# Tuning an antibody Fv against a LysR-type helix-turn-helix protein

The target is a bacterial HTH lysR-type domain-containing protein: MKPKIHVMLCDDIGERFFGEGPCRLLHRIEETGSLRAAAQAMGLSYSKALRMVKRAEKELGFALTRKTIGGRGGGGSTLTDEARNFMERYEAYRDACVQTDRELYYKFFPGER

The starting binder is an antibody Fv with a heavy chain (HC) and a light chain (LC): VH: QVQLVQSGAEVKKPGSSVKVSCKASGGIRRVRQLSWVRQAPGQGLEWMGWIYPVVGYTNYAQKFQGRVIITADESSNTAYMELNSLKSEDTAVYYCAKSLPYYSDSRYYSSLGALDIWGQGTMVTVSS VL: DIVLTQTPLSLPVSLGDQASISCRSSQSLVDSYDNTILHWYLQKPGQSPKLLIYKVSNRYSGVPDRFSGSGSGTDFTLKISRVEAEDLGVYFCSQAVQPPPQTFGAGTKLELK

Numbering runs sequentially along each chain. The site is mostly helical and rich in charged side chains. HC R32 pairs with target E91, HC Y52 hydrogen-bonds to target D95, and LC D31 pairs with target R102. The first LC loop also reaches the target's N-terminal loop, K2 to I5.

All structures and binding outcomes here are computed, not measured. Each trial modifies the best design so far, called the parent.

Trial 1. Engineered into the starting design, HC Y52->F and LC D31->V are predicted to loosen binding sharply. Phenylalanine lacks the hydroxyl that bonds to target D95, and valine cannot form the salt bridge to target R102. Either loss could matter, but the variant has no reliable modelled placement to inspect. The parent stays.

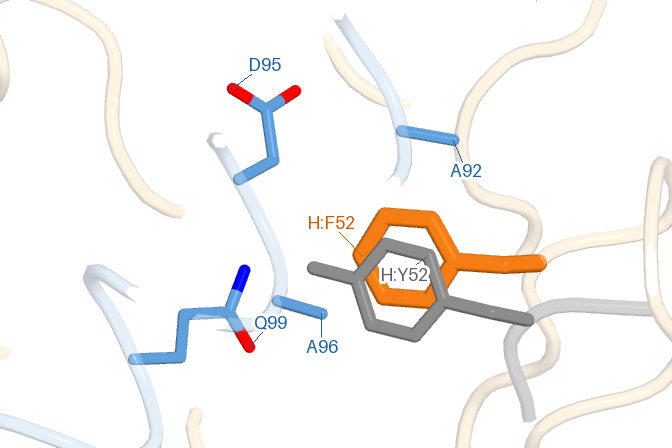
HC Y52->F beside target A92, D95, A96 and Q99, with the old side chain gray, the new one orange and target residues blue. Only one of the repeated predictions is pictured each time, with dashes for its possible hydrogen bonds; the text follows the consensus of the predictions, so the two can differ.

Trial 2. The variant with LC Q27->F and LC D31->W is expected to engage the target far less strongly than the parent. LC Q27 has no stable contact to lose, whereas tryptophan at LC 31 removes the charge facing target R102. The new geometry is again uncertain. Both rejected variants so far lack this aspartate, which suggests it matters, though neither isolates it.

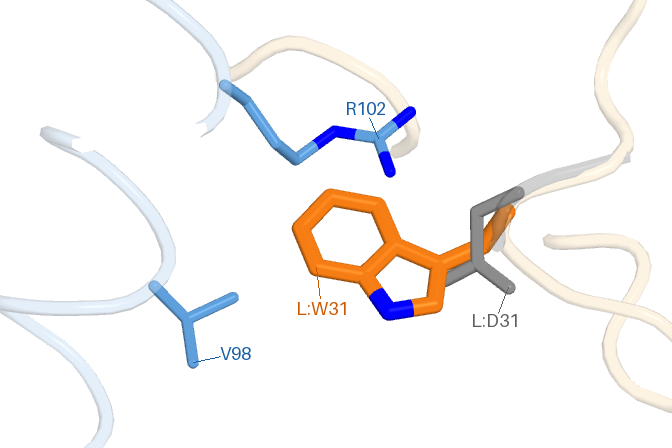
LC D31->W with target V98 and R102.

Trial 3. HC V54->I with LC P100->N, compared with the parent, is predicted to enhance affinity. Isoleucine rests against target R89, as valine does. Asparagine, with its polar amide, touches and hydrogen-bonds to target E103, where proline makes no lasting contact. Elsewhere, HC R29 gains a salt bridge to target E88, and HC Y103 meets target H27 and E91. The benefit could come from either substitution or from these wider adjustments. Both substitutions carry forward.

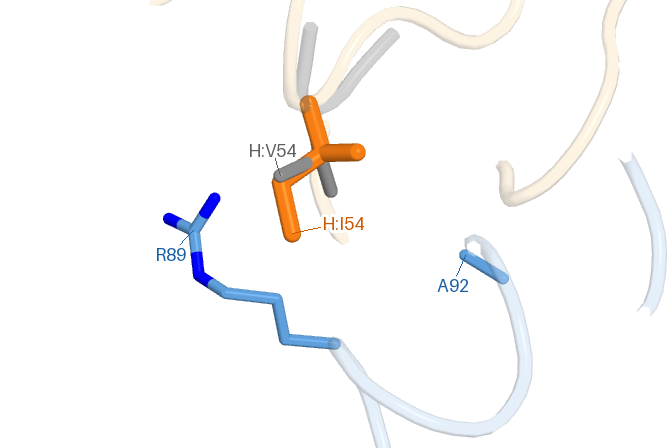
HC V54->I with target R89 and A92.

Trial 4. Here is the call for LC V30->L with LC Q98->P: predicted binding is down. Leucine keeps the bond to target K2, which uses the binder's backbone. At LC 98, packing against target Y106 gives way to contact with target Q99 and R102, while LC S32 stops leaning on target K4. Proline may constrain its loop unfavorably, despite some new contacts elsewhere. The pair is dropped.

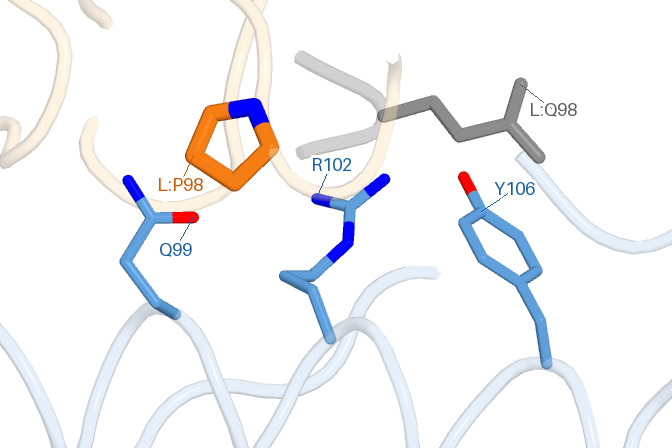
LC Q98->P with target Q99, R102 and Y106.

Trial 5. Built into the parent, HC I54->Y and LC Y33->L greatly weaken predicted binding. In the parent, LC Y33 lies against target K4 and V98 and hydrogen-bonds to the backbone of target I5. Leucine offers neither ring nor hydroxyl, and a tyrosine at HC 54 might crowd target R89. With no trustworthy model of the new complex, both explanations remain guesses. Neither substitution is kept.

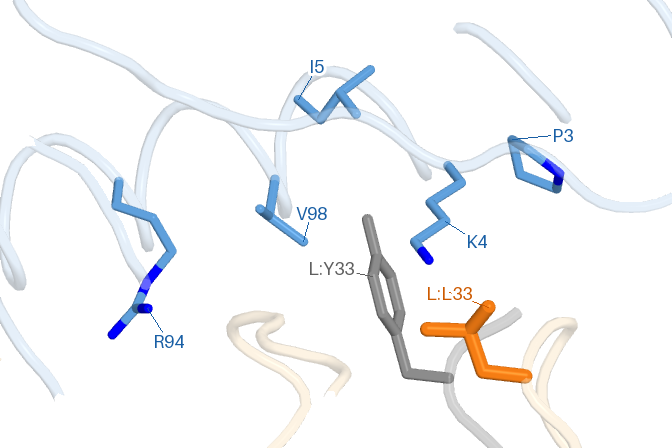
LC Y33->L with target P3, K4, I5, R94 and V98.

Trial 6. The variant carrying HC Y57->S and HC S111->R is modelled as binding much less strongly than the parent. Serine is probably too short to replace HC Y57, which covers target A96 and bonds to target T100. Arginine adds bulk where the backbone of HC S111 comes close enough to bond to target D95. The variant cannot be placed with confidence, so the cause is unresolved, and the parent stands.

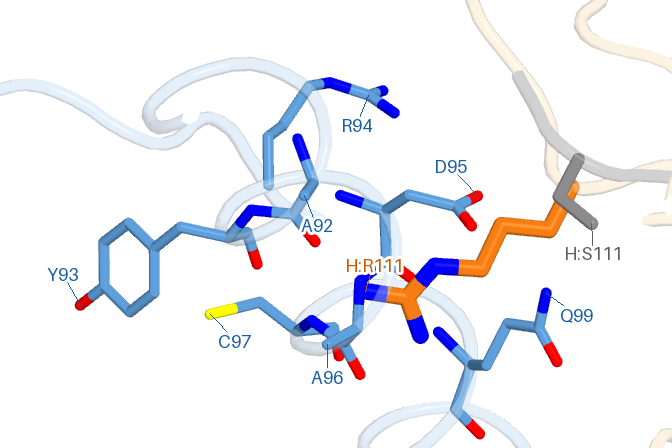
HC S111->R, laid onto the parent's pose, with target residues including R94, D95, A96 and Q99.

Trial 7. Relative to the parent, HC R107->H with HC Y109->N is predicted to reduce affinity. The arginine's packing on target H27 and salt bridge to target E31 disappear, as does its proximity to the like-charged target R28, and histidine only grazes target R24. Asparagine brushes target R94 instead of covering target E91 and D95, and HC Y52 loses its bond to target D95. Since the arginine's contacts are a mixed blessing, the missing aromatic ring may be the greater cost. Both substitutions are discarded.

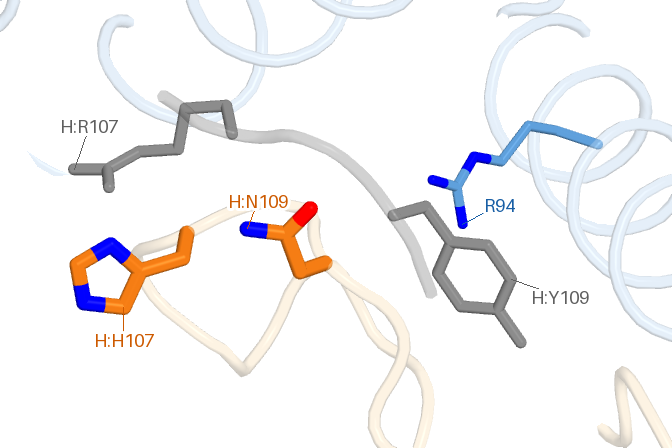
HC R107->H and HC Y109->N with target R94, the old binder laid onto the new pose.

Trial 8. The call for HC R32->N with HC V55->T is that computed binding falls steeply. The short, neutral asparagine touches target A92 but gives up the salt bridge to target E91. Threonine loses only a marginal contact with target R89. The binder also shifts, separating HC Y52 from target D95. A reasonable inference is that HC R32 helps hold the heavy chain in register. The parent is retained.

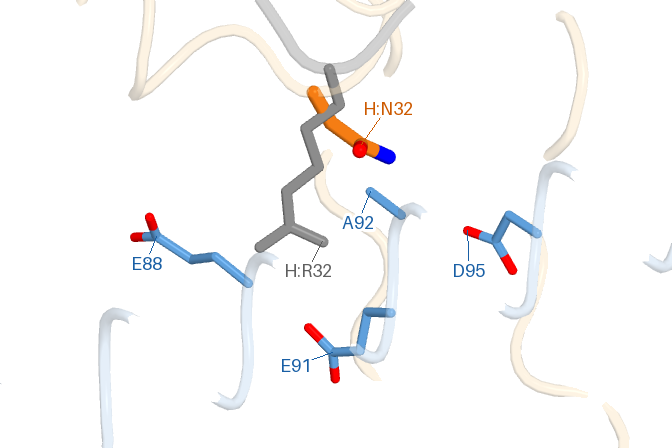
HC R32->N with target E88, E91, A92 and D95.

Trial 9. Introduced together, HC S110->V and LC Y33->G are expected to loosen binding relative to the parent. Valine finds a hydrophobic partner in target V98, where serine only skims target D95. Glycine, however, gives up all of the tyrosine's contacts with target K4, I5 and V98, and neighboring contacts along the target's N-terminal loop rearrange. The new packing apparently does not compensate, and the pair is set aside.

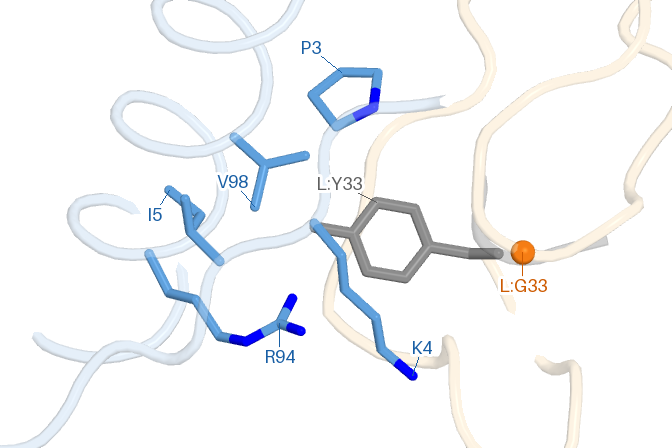
LC Y33->G with target P3, K4, I5, R94 and V98.

Trial 10. The HC P101->K and HC R107->S variant is predicted to engage the target more strongly than the parent. Lysine forms a salt bridge to target E88 from a previously idle position, and HC R32 now reaches that glutamate too, while HC R29 lets go of it. Serine makes no stable contact, sacrificing the bridge to target E31 but removing a positive charge near target R28. Better placement of positive charge plausibly explains the gain, although the two effects cannot be separated. This variant becomes the parent.

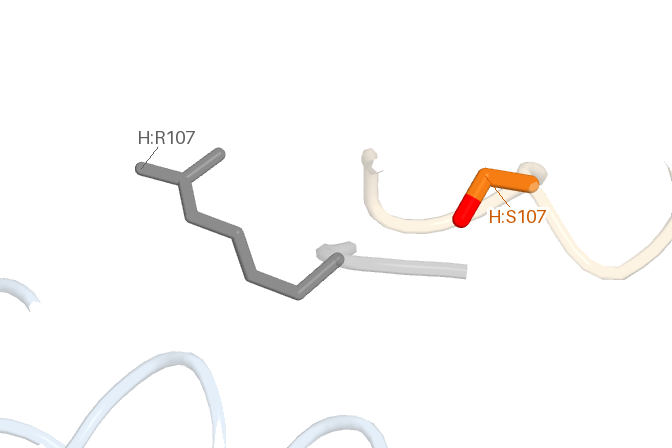
HC R107->S, the old binder laid onto the new pose, with no target residue close enough to draw.

Trial 11. LC V30->E with LC N100->P is predicted to roughly preserve the parent's affinity. Glutamate keeps the backbone bond to target K2, as valine and leucine do. The restored proline still touches target E103 but cannot hydrogen-bond to it. That bond may be dispensable here, or offset by new backbone bonds from HC S111 to target D95 and LC D31 to target K2. The parent remains in place.

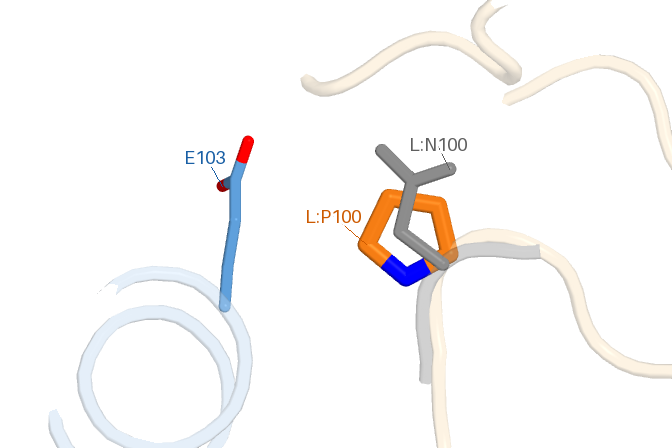
LC N100->P with target E103.

Trial 12. For HC R29->S with HC Y103->T, the call is that modelled binding is about flat. By now HC R29 only grazes target N85, so serine loses little. Threonine gives up the tyrosine's packing on target R24 and H27 and its bond to the target R24 backbone. Those contacts may be peripheral, or balanced by gains such as HC Y109 settling against target E91. Neither substitution is adopted.

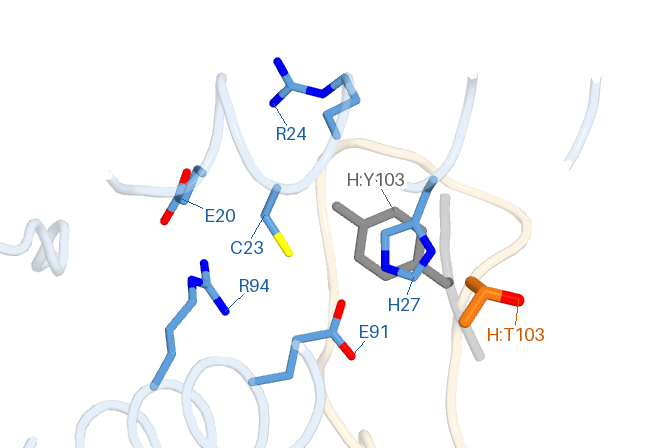
HC Y103->T with target E20, C23, R24, H27, E91 and R94.

Trial 13. Placed in the parent, HC R32->N and LC P99->T are predicted to loosen binding severely. Asparagine makes only glancing contacts where arginine bridges to target E88 and E91. Threonine stays against target Q99 and trades packing on target R102 for a bond to target E103. Meanwhile, HC W50, Y57 and N59 lose their hydrogen bonds to the target. This repeat of the trial 8 drop, with a different accompanying substitution, strengthens the case for arginine at HC 32. The parent is kept.

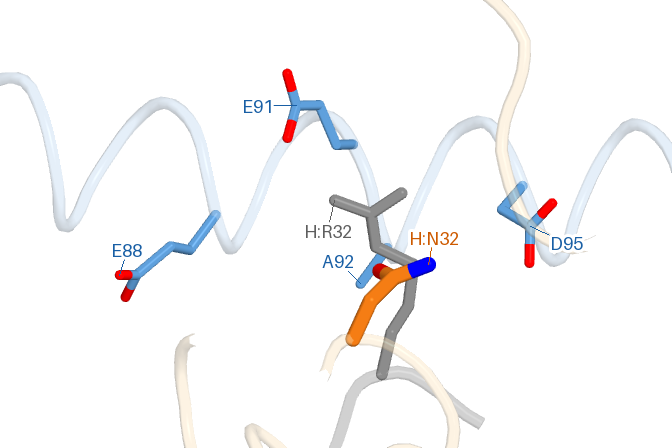
HC R32->N beside target E88, E91, A92 and D95.

Trial 14. The variant with HC Y57->D and HC S107->K is expected to bind less strongly than the parent. Like serine, lysine at HC 107 finds no steady partner. Aspartate loses the tyrosine's contacts with target A96 and T100, and nearby hydrogen bonds to target D95, Q99 and E103 also go. A short, negative side chain probably suits this stretch poorly, since it presents a small hydrophobic patch flanked by acids. The pair is not carried forward.

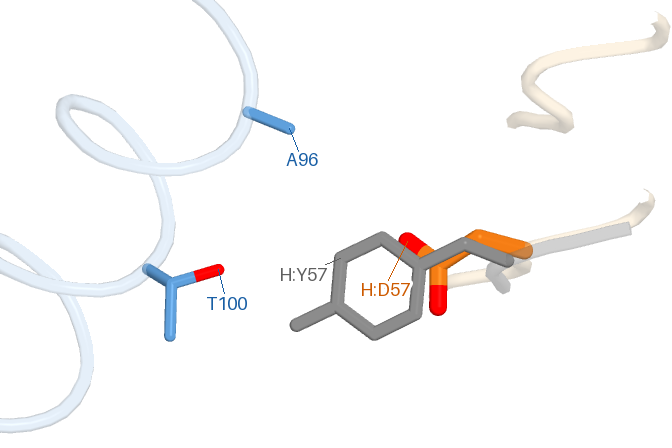
HC Y57->D with target A96 and T100.

The best design overall comes from trial 10 and carries HC V54->I, HC P101->K, HC R107->S and LC P100->N. It is predicted to bind far better than the start, with moderate confidence in the modelled interface.

Its sequence is: VH: QVQLVQSGAEVKKPGSSVKVSCKASGGIRRVRQLSWVRQAPGQGLEWMGWIYPIVGYTNYAQKFQGRVIITADESSNTAYMELNSLKSEDTAVYYCAKSLKYYSDSSYYSSLGALDIWGQGTMVTVSS VL: DIVLTQTPLSLPVSLGDQASISCRSSQSLVDSYDNTILHWYLQKPGQSPKLLIYKVSNRYSGVPDRFSGSGSGTDFTLKISRVEAEDLGVYFCSQAVQPNPQTFGAGTKLELK

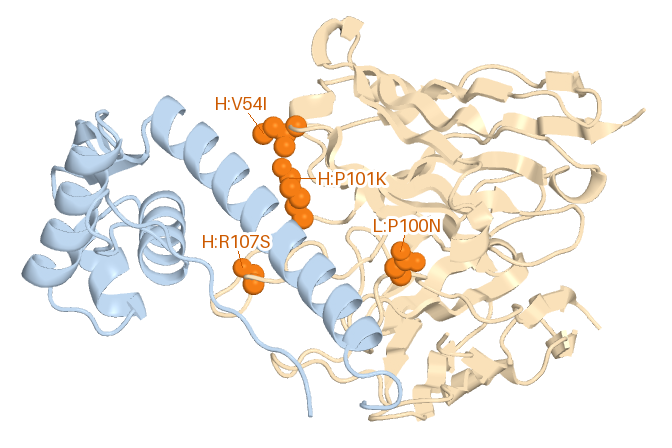
The final complex, with the target pale blue, the binder pale orange and side chains that differ from the start as orange spheres.

What does this target want from a binder? Because the substitutions come in pairs, preferences at single positions are inferences. The predictions favor long, positive side chains at HC 32 and HC 101, facing target E88 and E91, and an aspartate at LC 31, facing target R102. They also favor tyrosines that both pack and hydrogen-bond: HC Y52 and HC Y57 along the helix from target A92 to T100, and LC Y33 between target V98 and the N-terminal loop.

The favored design also has an aliphatic residue at HC 54 against target R89, a small neutral one at HC 107, and glutamine at LC 98 against target Y106. HC 29, HC 103, LC 30 and LC 100 appear more tolerant. The predictions argue against neutralizing HC R32 or LC D31, stripping the ring or hydroxyl from the central tyrosines, or putting proline at LC 98. More tentatively, they discourage shrinking HC Y109 or placing much bulkier residues at HC 54 and HC 111.